Designing a minibinder against DMP19

The target is a bacterial DNA mimic protein DMP19 C-terminal domain-containing protein.

Target sequence: MGIFNAPREYPKVFEPYWDDFNFYDGRAAWLKSIEKIPDKAVNLFAVHCLHAEVHNGGFGQYFFNSTGTSAPEAVRGFGAIGMSEVASLIEDAMAVLGSPYPCDTTDARRDRLETLDEDFDFGDFDDRFYELADTEQFFRKLPKFVPFADRYAAQG

Starting binder sequence: MSKEERILKQYEKIYKRQFKKAEKDYKLFKKVSDDEEIEKMFIKFFETYEKAGDTLEAYEKINRKYLDLSMKLQIELMNKLDE

Structure prediction before any mutation:
């Protein structure tokens, strides 16, 4: 039995693996946790996680939290669902933290966040994500990425 | 200020924002749904927030619960808003 009430297609793809995904314990643990998970499920899960975090608290929150561990897969995922402009936006936001993006540990990302100018915030990136992929009011409109994710999920 | 203290201040900021957003989402939920399982998730979210500790380990444990809950709730809210 699924953990969701909804008929949305994309969560059904990763639902069987929900308890397997591990972005909490660093990049190596994440990669190990997804070794036996289909790429389609990983892509959709990473897209879902990024949307949830950026919608809730922006890219700053996403990178501060362990969810930032899966950012490379979120880039891959938004590309896979047909939203290459969103994928590019995420890459640009990741580059604020450095090239290469500090993916190994959450502490590495937090160290890079601390080096940013005191006045810096991800507001411009957040606003662009809202325009391209999200919505301000869930109770009135679905986020824009959802039809793309559902279509990708329904493909064989 | 120590690294741990700076991280704790960021967690406090995030939790305030998460709590306020969860309150707004709960009010919207109550207008459109009587789903008991989703309501229990909101109540657990509010209770978990009120017990946030003052050490990095405590905040990280609580934040893991928030991330799991937040991702599940986003799906349920999207479903209630469909067409």
């Amino acid at each position: 039995m699924g953990i969701f009430n909804a008929p949305r297609e994309y969560p059904k793809v990763f639902e069987p693996y929900w308890d397997d995904f591990n972005f909490y314990d660093g990049r190596a643990a994440w990669l190990k946790s997804i070794e036996k998970i289909p790429d389609k499920a990983v892509n959709l899960f990473a897209v879902h996680c990024l949307h949830a975090e950026v919608h809730n608290g922006g890219f700053g929150q996403y990178f501060f939290n362990s969810t930032g561990t899966s950012a490379p897969e979120a880039v891959r995922g938004f590309g896979a669902i047909g939203m290459s402009e969103v994928a590019s936006l995420i890459e640009d936001a990741m580059a604020v933290l450095g090239s290469p993006y500090p993916c190994d540990t959450t502490d590495a990302r937090r160290d890079r966040l601390e080096t940013l100018d005191e006045d810096f915030d991800f507001g411009d990136f957040d606003d662009r994500f809202y325009e391209l992929a999200d919505t301000e009011q869930f109770f009135r409109k679905l986020p824009k990425f959802v039809p793309f994710a559902d279509r990708y999920a329904a493909q064989g | 200020m120590s690294k741990e203290e700076r991280i704790l201040k960021q967690y406090e900021k995030i939790y305030k924002r998460q709590f306020k957003k969860a309150e707004k989402d709960y009010k919207l939920f109550k207008k459109v749904s009587d789903d008991e399982e989703i309501e229990k998730m909101f109540i657990k979210f509010f209770e978990t927030y009120e017990k946030a500790g003052d050490t990095l380990e405590a905040y990280e444990k609580i934040n893991r619960k928030y991330l799991d809950l937040s991702m599940k709730l986003q799906i349920e809210l999207m479903n209630k808003l469909d067409e």

All structures and binding outcomes here are computed predictions, not measurements.

Are K to E at position 21, R to H at position 64 and E to K at position 76 predicted to improve the starting binder, our running best?

Result: No, a step backward. Binder position 21 loses its hydrogen bond to target H55 and only grazes N56, which may contribute. The new H64 still rests on target Y24, and K76 makes no lasting contact.

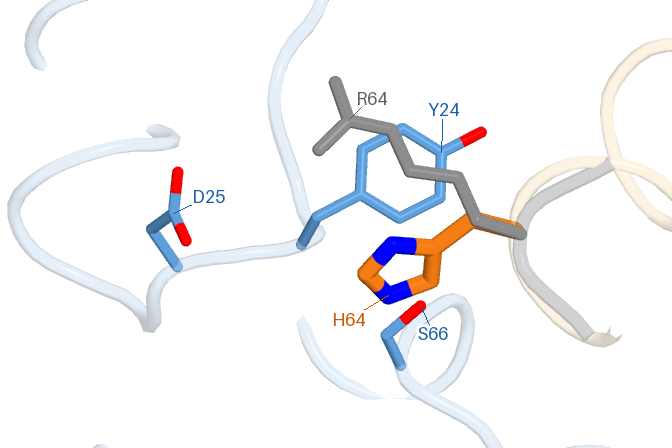
R to H at position 64, with the old side chain gray, the new one orange and target Y24, D25 and S66 blue. The close-ups each come from a single predicted structure, whose polar contacts are dashed; the text goes by what most predictions agree on, which may be fewer bonds.

Do Y to F at position 11, D to N at position 25 and N to H at position 63 make the predicted association less stable?

Result: No, it becomes more stable, and this is the new running best. Binder F11 still lies against target F64 and R110, though the hydrogen bond to R110 is gone. Binder H63 keeps a hydrogen bond to target N65 and adds one to E53, while N25 brushes target F139. No single mutation can be credited.

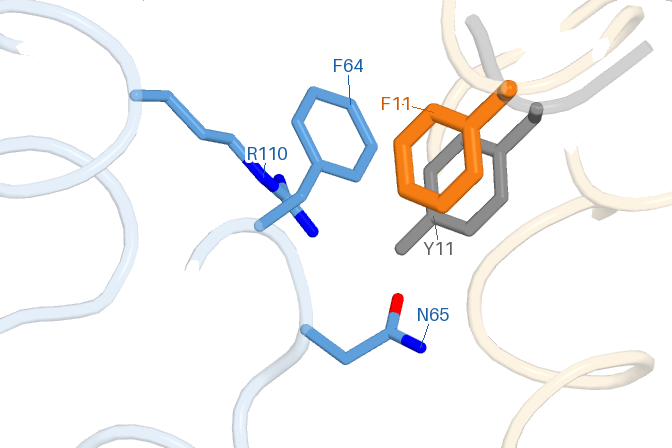
Y to F at position 11, with target F64, N65 and R110.

Is it true that E to S at position 60 weakens predicted binding?

Result: Yes, greatly. Binder E60 forms a salt bridge with target R110, whereas the short, uncharged serine only grazes target Y24. The charge pair probably helps anchor the binder's third helix.

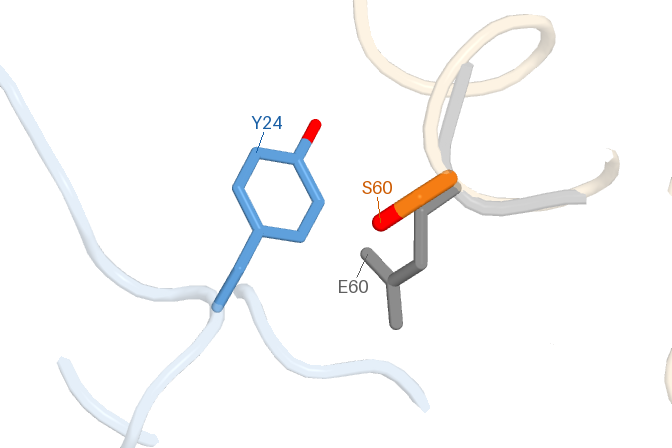
E to S at position 60, with target Y24 and the old binder overlaid on the new pose.

Do I to G at position 7, R to L at position 17 and Q to M at position 74 give a poorer binder in the model?

Result: Yes, a much poorer one, and its pose shifts. Glycine gives up binder I7's packing against target F64 and R110, and tends to destabilize helices. Binder M74 keeps target F138 but loses A52 and the hydrogen bond to H51. Position 17 touches target G57 either way.

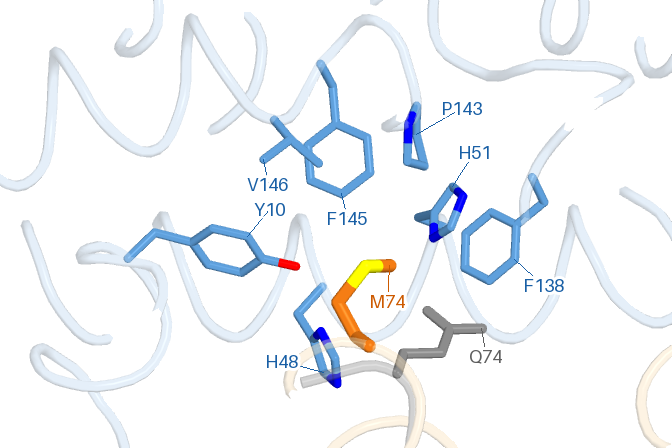
Q to M at position 74, with nearby target residues including H48, H51 and F138.

Going by the predictions, should E to Y at position 60, M to N at position 71 and I to F at position 75 be avoided?

Result: Yes, predicted binding drops sharply, and the variant cannot be placed reliably, so its contacts are unknown. In the running best, binder E60 pairs with target R110, M71 nestles among target W18, F45, H48 and C49, and I75 meets target P11, F14, W18 and H48. Removing the charge while disturbing this largely hydrophobic fit is plausibly too much.

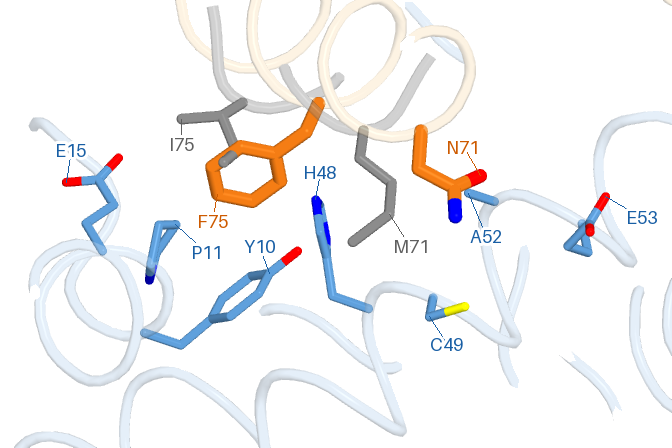
I to F at position 75 and M to N at position 71, overlaid on the earlier pose, with target residues including P11, H48 and C49.

Are R to K at position 6, K to R at position 72 and E to D at position 83 predicted to improve on the running best?

Result: Yes, an improvement, and all three are kept. Binder position 83 trades contact with target F4 for a salt bridge to R8, a possible source of the gain. Binder K6 stays against target E114 and R72 against target W18, while binder M78 gains target F145.

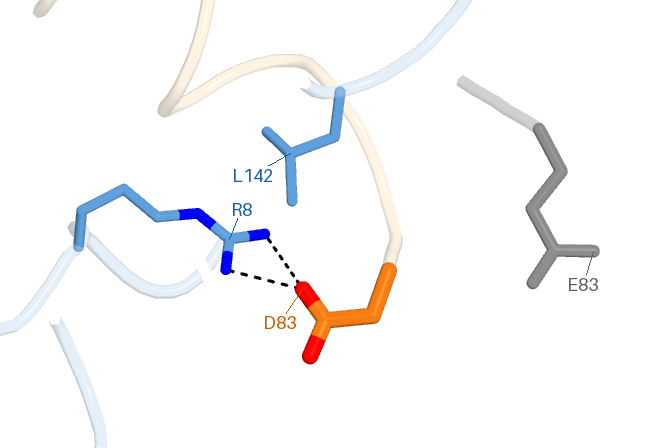
E to D at position 83, with target R8 and L142 and the old binder overlaid on the new pose.

Does L to W at position 28 make the modelled association less stable?

Result: No, stability is about the same, and leucine stays. Both side chains rest on target F139, so the larger ring seems to add little.

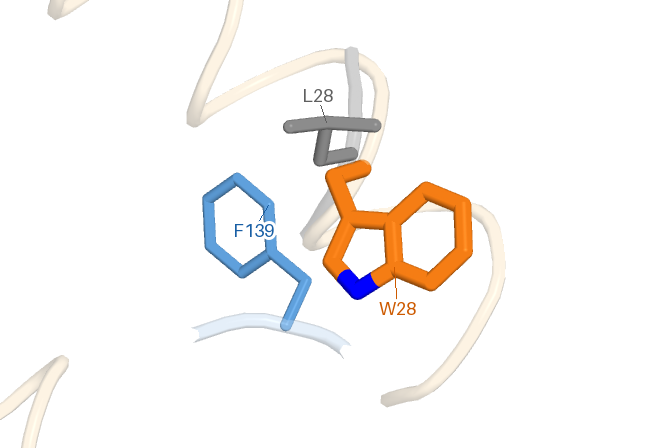
L to W at position 28, with target F139.

Is it true that S to I at position 70 makes predicted binding poorer?

Result: No, it is predicted to be stronger, and this becomes the running best. Binder S70's hydrogen bond to target N56 gives way to isoleucine packing against target A52, a natural nonpolar partner. Binder Y15 and Q18, in the first helix, also gain hydrogen bonds to target N65 and the N56 backbone, respectively, so the benefit may extend beyond the mutated site.

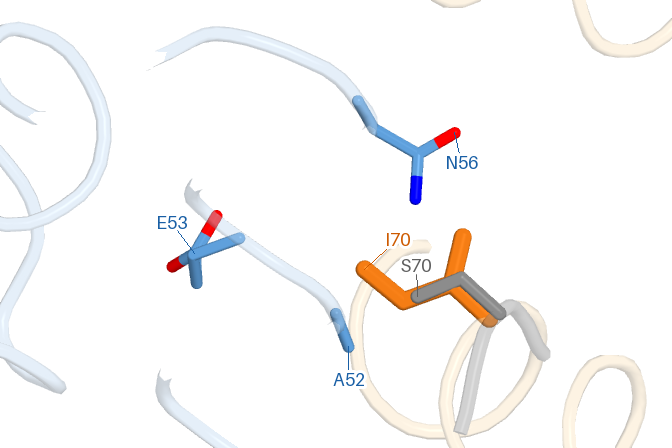
S to I at position 70, with target A52, E53 and N56.

Do D to F at position 68, I to R at position 70 and N to L at position 79 give a poorer predicted binder?

Result: Yes, far poorer, with a shifted pose. Binder F68 reaches target W18, and R70 hydrogen-bonds to target H51 while touching A52, H55 and F138. But leucine cannot replace binder N79's hydrogen bond to the target R8 backbone, and the binder's Y15 and Q18 bonds disappear. Added contacts need not mean a better fit.

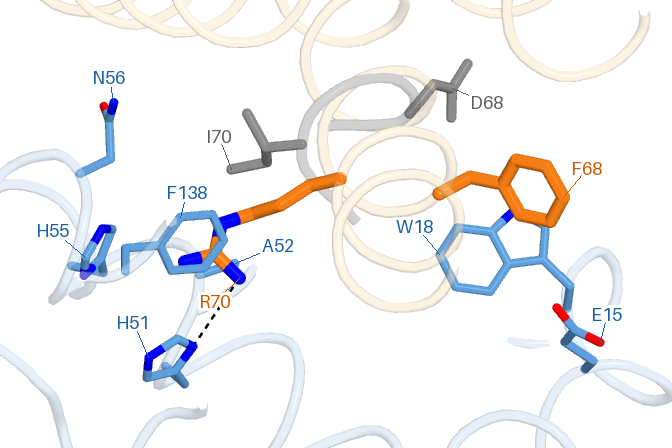
I to R at position 70 and D to F at position 68, with target residues including W18, H51, A52 and F138.

Should K to E at position 80 be avoided, according to the model?

Result: Yes, predicted binding falls steeply. Binder K80 has no lasting target contact and glutamate only grazes target N5, so local contacts do not explain this. Farther away, binder I7 and F11 lose touch with target R110.

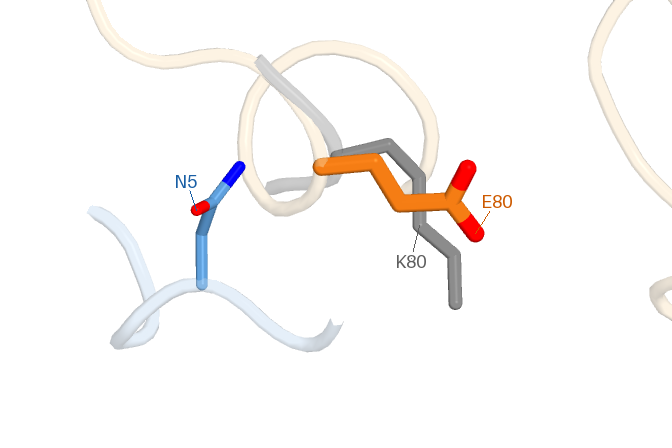
K to E at position 80, with target N5.

Are K to Y at position 3, I to H at position 14 and R to V at position 64 predicted to beat the running best?

Result: No, a large step backward. Binder position 3 exchanges its salt bridge with target D111 for a hydrogen bond and packing. Binder H14 still meets target Q61 and F64, and V64 still meets target Y24. The lost charge pair or the more polar residue beside F64 could be responsible.

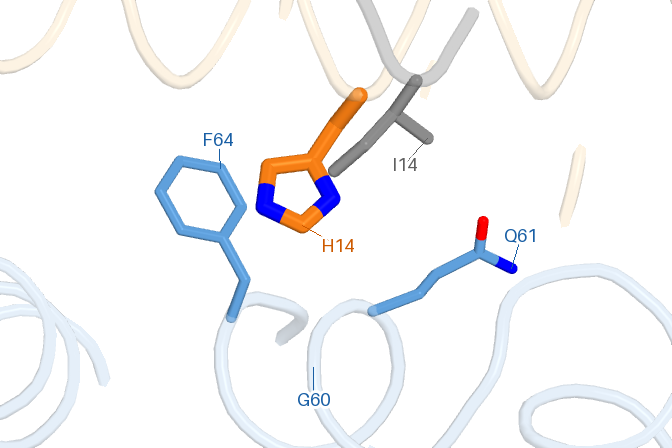
I to H at position 14, with target G60, Q61 and F64.

Does F to E at position 11 destabilize the predicted association?

Result: Yes, considerably. Binder E11 gains a salt bridge with target R110 and still touches F64. The charge pair apparently cannot replace an aromatic ring lying against both residues.

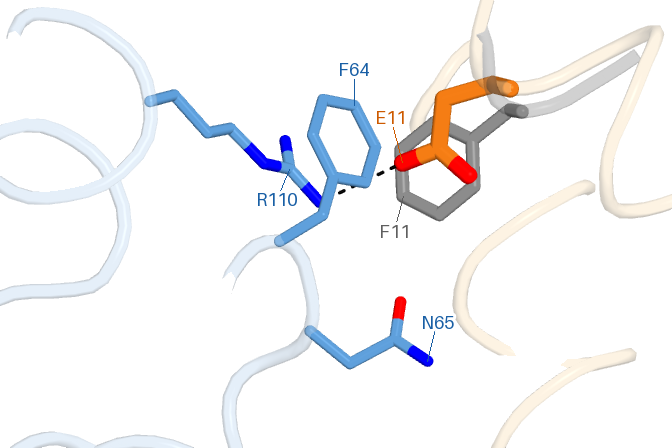
F to E at position 11, with target F64, N65 and R110.

Is it true that K to M at position 6, R to K at position 17 and L to T at position 67 weaken modelled binding?

Result: Yes, by a wide margin. Binder L67 spans target F23, Y24, E53 and T67, but the smaller threonine keeps only F23. Methionine cannot form binder K6's salt bridge with target E114, and position 17 remains marginal. Either loss could matter.

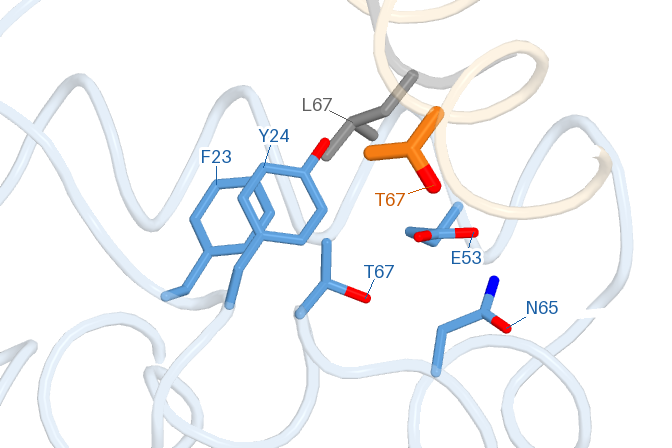
L to T at position 67, with target F23, Y24, E53, N65 and T67.

Do K to R at position 6, I to V at position 14 and R to M at position 17 make a poorer binder in the prediction?

Result: Yes, a much poorer one. Binder R6 preserves the salt bridge with target E114, but the shorter V14 loses target Q61 and holds only F64, while M17 finds no stable partner. These modest changes only partly explain so large a fall.

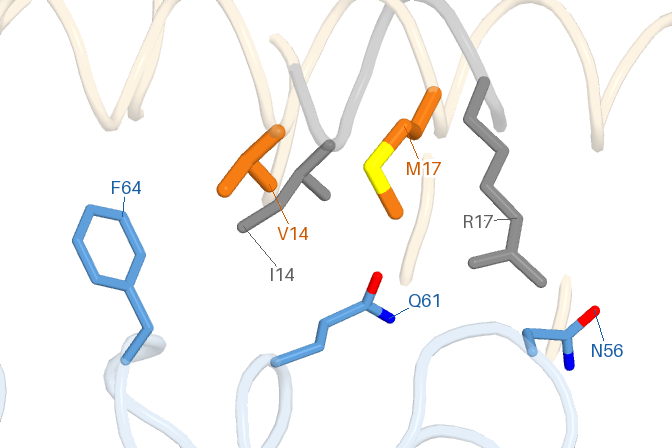
I to V at position 14 and R to M at position 17, with target N56, Q61 and F64.

Do the predictions advise against K to S at position 80?

Result: Yes, predicted binding drops heavily. Serine, like glutamate, only brushes target N5, and the binder's Y15 and Q18 hydrogen bonds are lost. Since a neutral replacement also fares badly, lysine may help indirectly, through its charge or by supporting the helix.

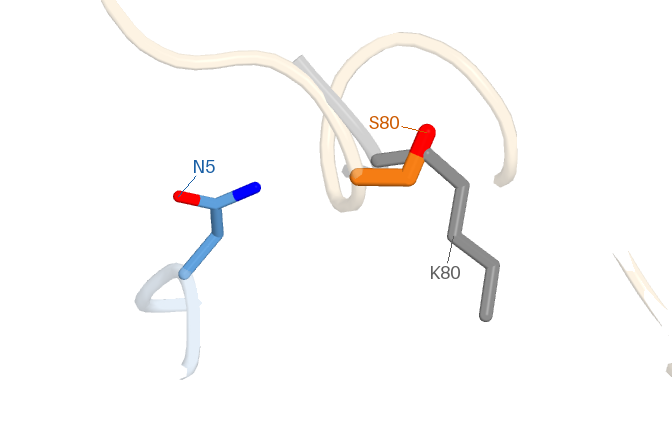
K to S at position 80, with target N5.

Is F to Q at position 11 predicted to improve on the running best?

Result: No, it is a major setback. Binder Q11 touches target F64 but loses R110. Together with the glutamate result, this suggests that a flexible polar side chain is a poor substitute for the ring.

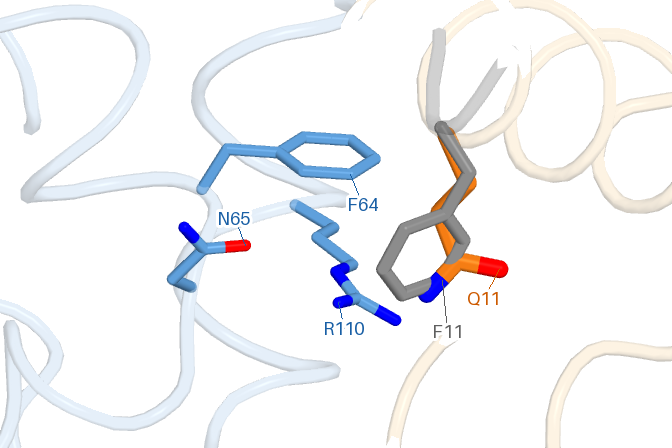
F to Q at position 11, with target F64, N65 and R110.

Do F to I at position 11, L to T at position 67 and L to T at position 81 make the computed association less stable?

Result: Yes, it becomes less stable. Binder I11 loses target R110, and threonine at position 67 again keeps only target F23. Binder T81 gives up target R8 and F138 but hydrogen-bonds to the F139 backbone and lies along F139 to L142. That might soften the other losses, although no variant tests it alone.

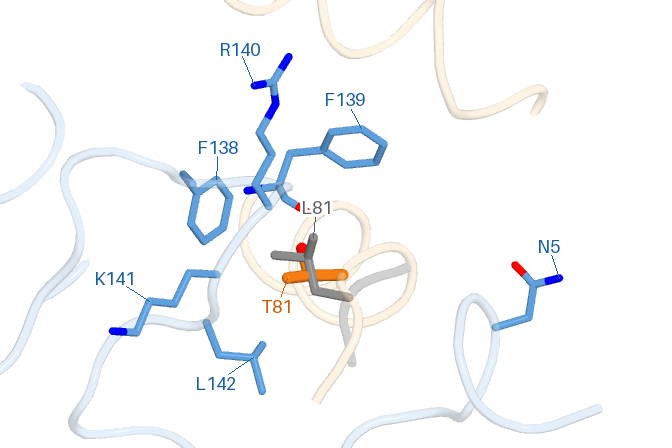
L to T at position 81, with target N5 and the loop from F138 to L142.

The best design overall comes from the step that introduces I70, and also carries K6, F11, N25, H63, R72 and D83. It is predicted to bind far better than the start, with a confidently modelled interface.

Final binder sequence: MSKEEKILKQFEKIYKRQFKKAEKNYKLFKKVSDDEEIEKMFIKFFETYEKAGDTLEAYEKIHRKYLDLIMRLQIELMNKLDD

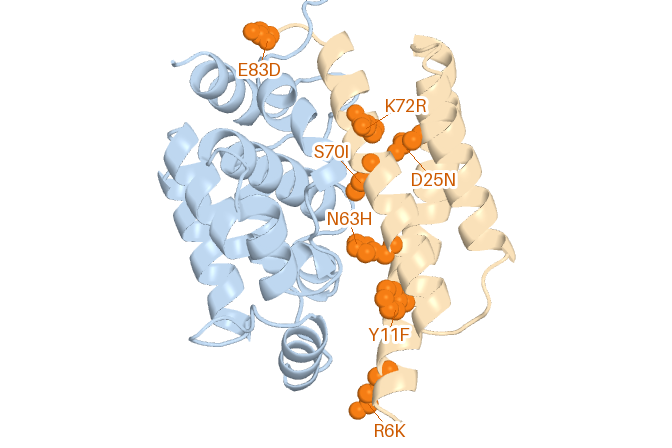
The final complex, with the target pale blue, the binder pale orange and side chains that differ from the start as orange spheres.

The predictions favor a binder with nonpolar contacts along its first and third helices. The first wants an aromatic ring at position 11 against target F64 and R110, flanked by I7 and I14. The third wants L67 by target F23 and Y24, isoleucine at position 70 on target A52, and M71, I75 and M78 along the surface formed by target W18, H48 and F145.

Around these, the favored design pairs binder K3, K6 and D83 with target D111, E114 and R8, and makes hydrogen bonds through binder Y15, Q18, H63, Q74 and N79. Many of these preferences rest on grouped mutations or modelled contacts alone. The clearest predicted warnings come from single mutations: avoid replacing the ring at position 11 with a polar chain, and keep binder E60 and K80, even though neither holds a steady target contact in the final model.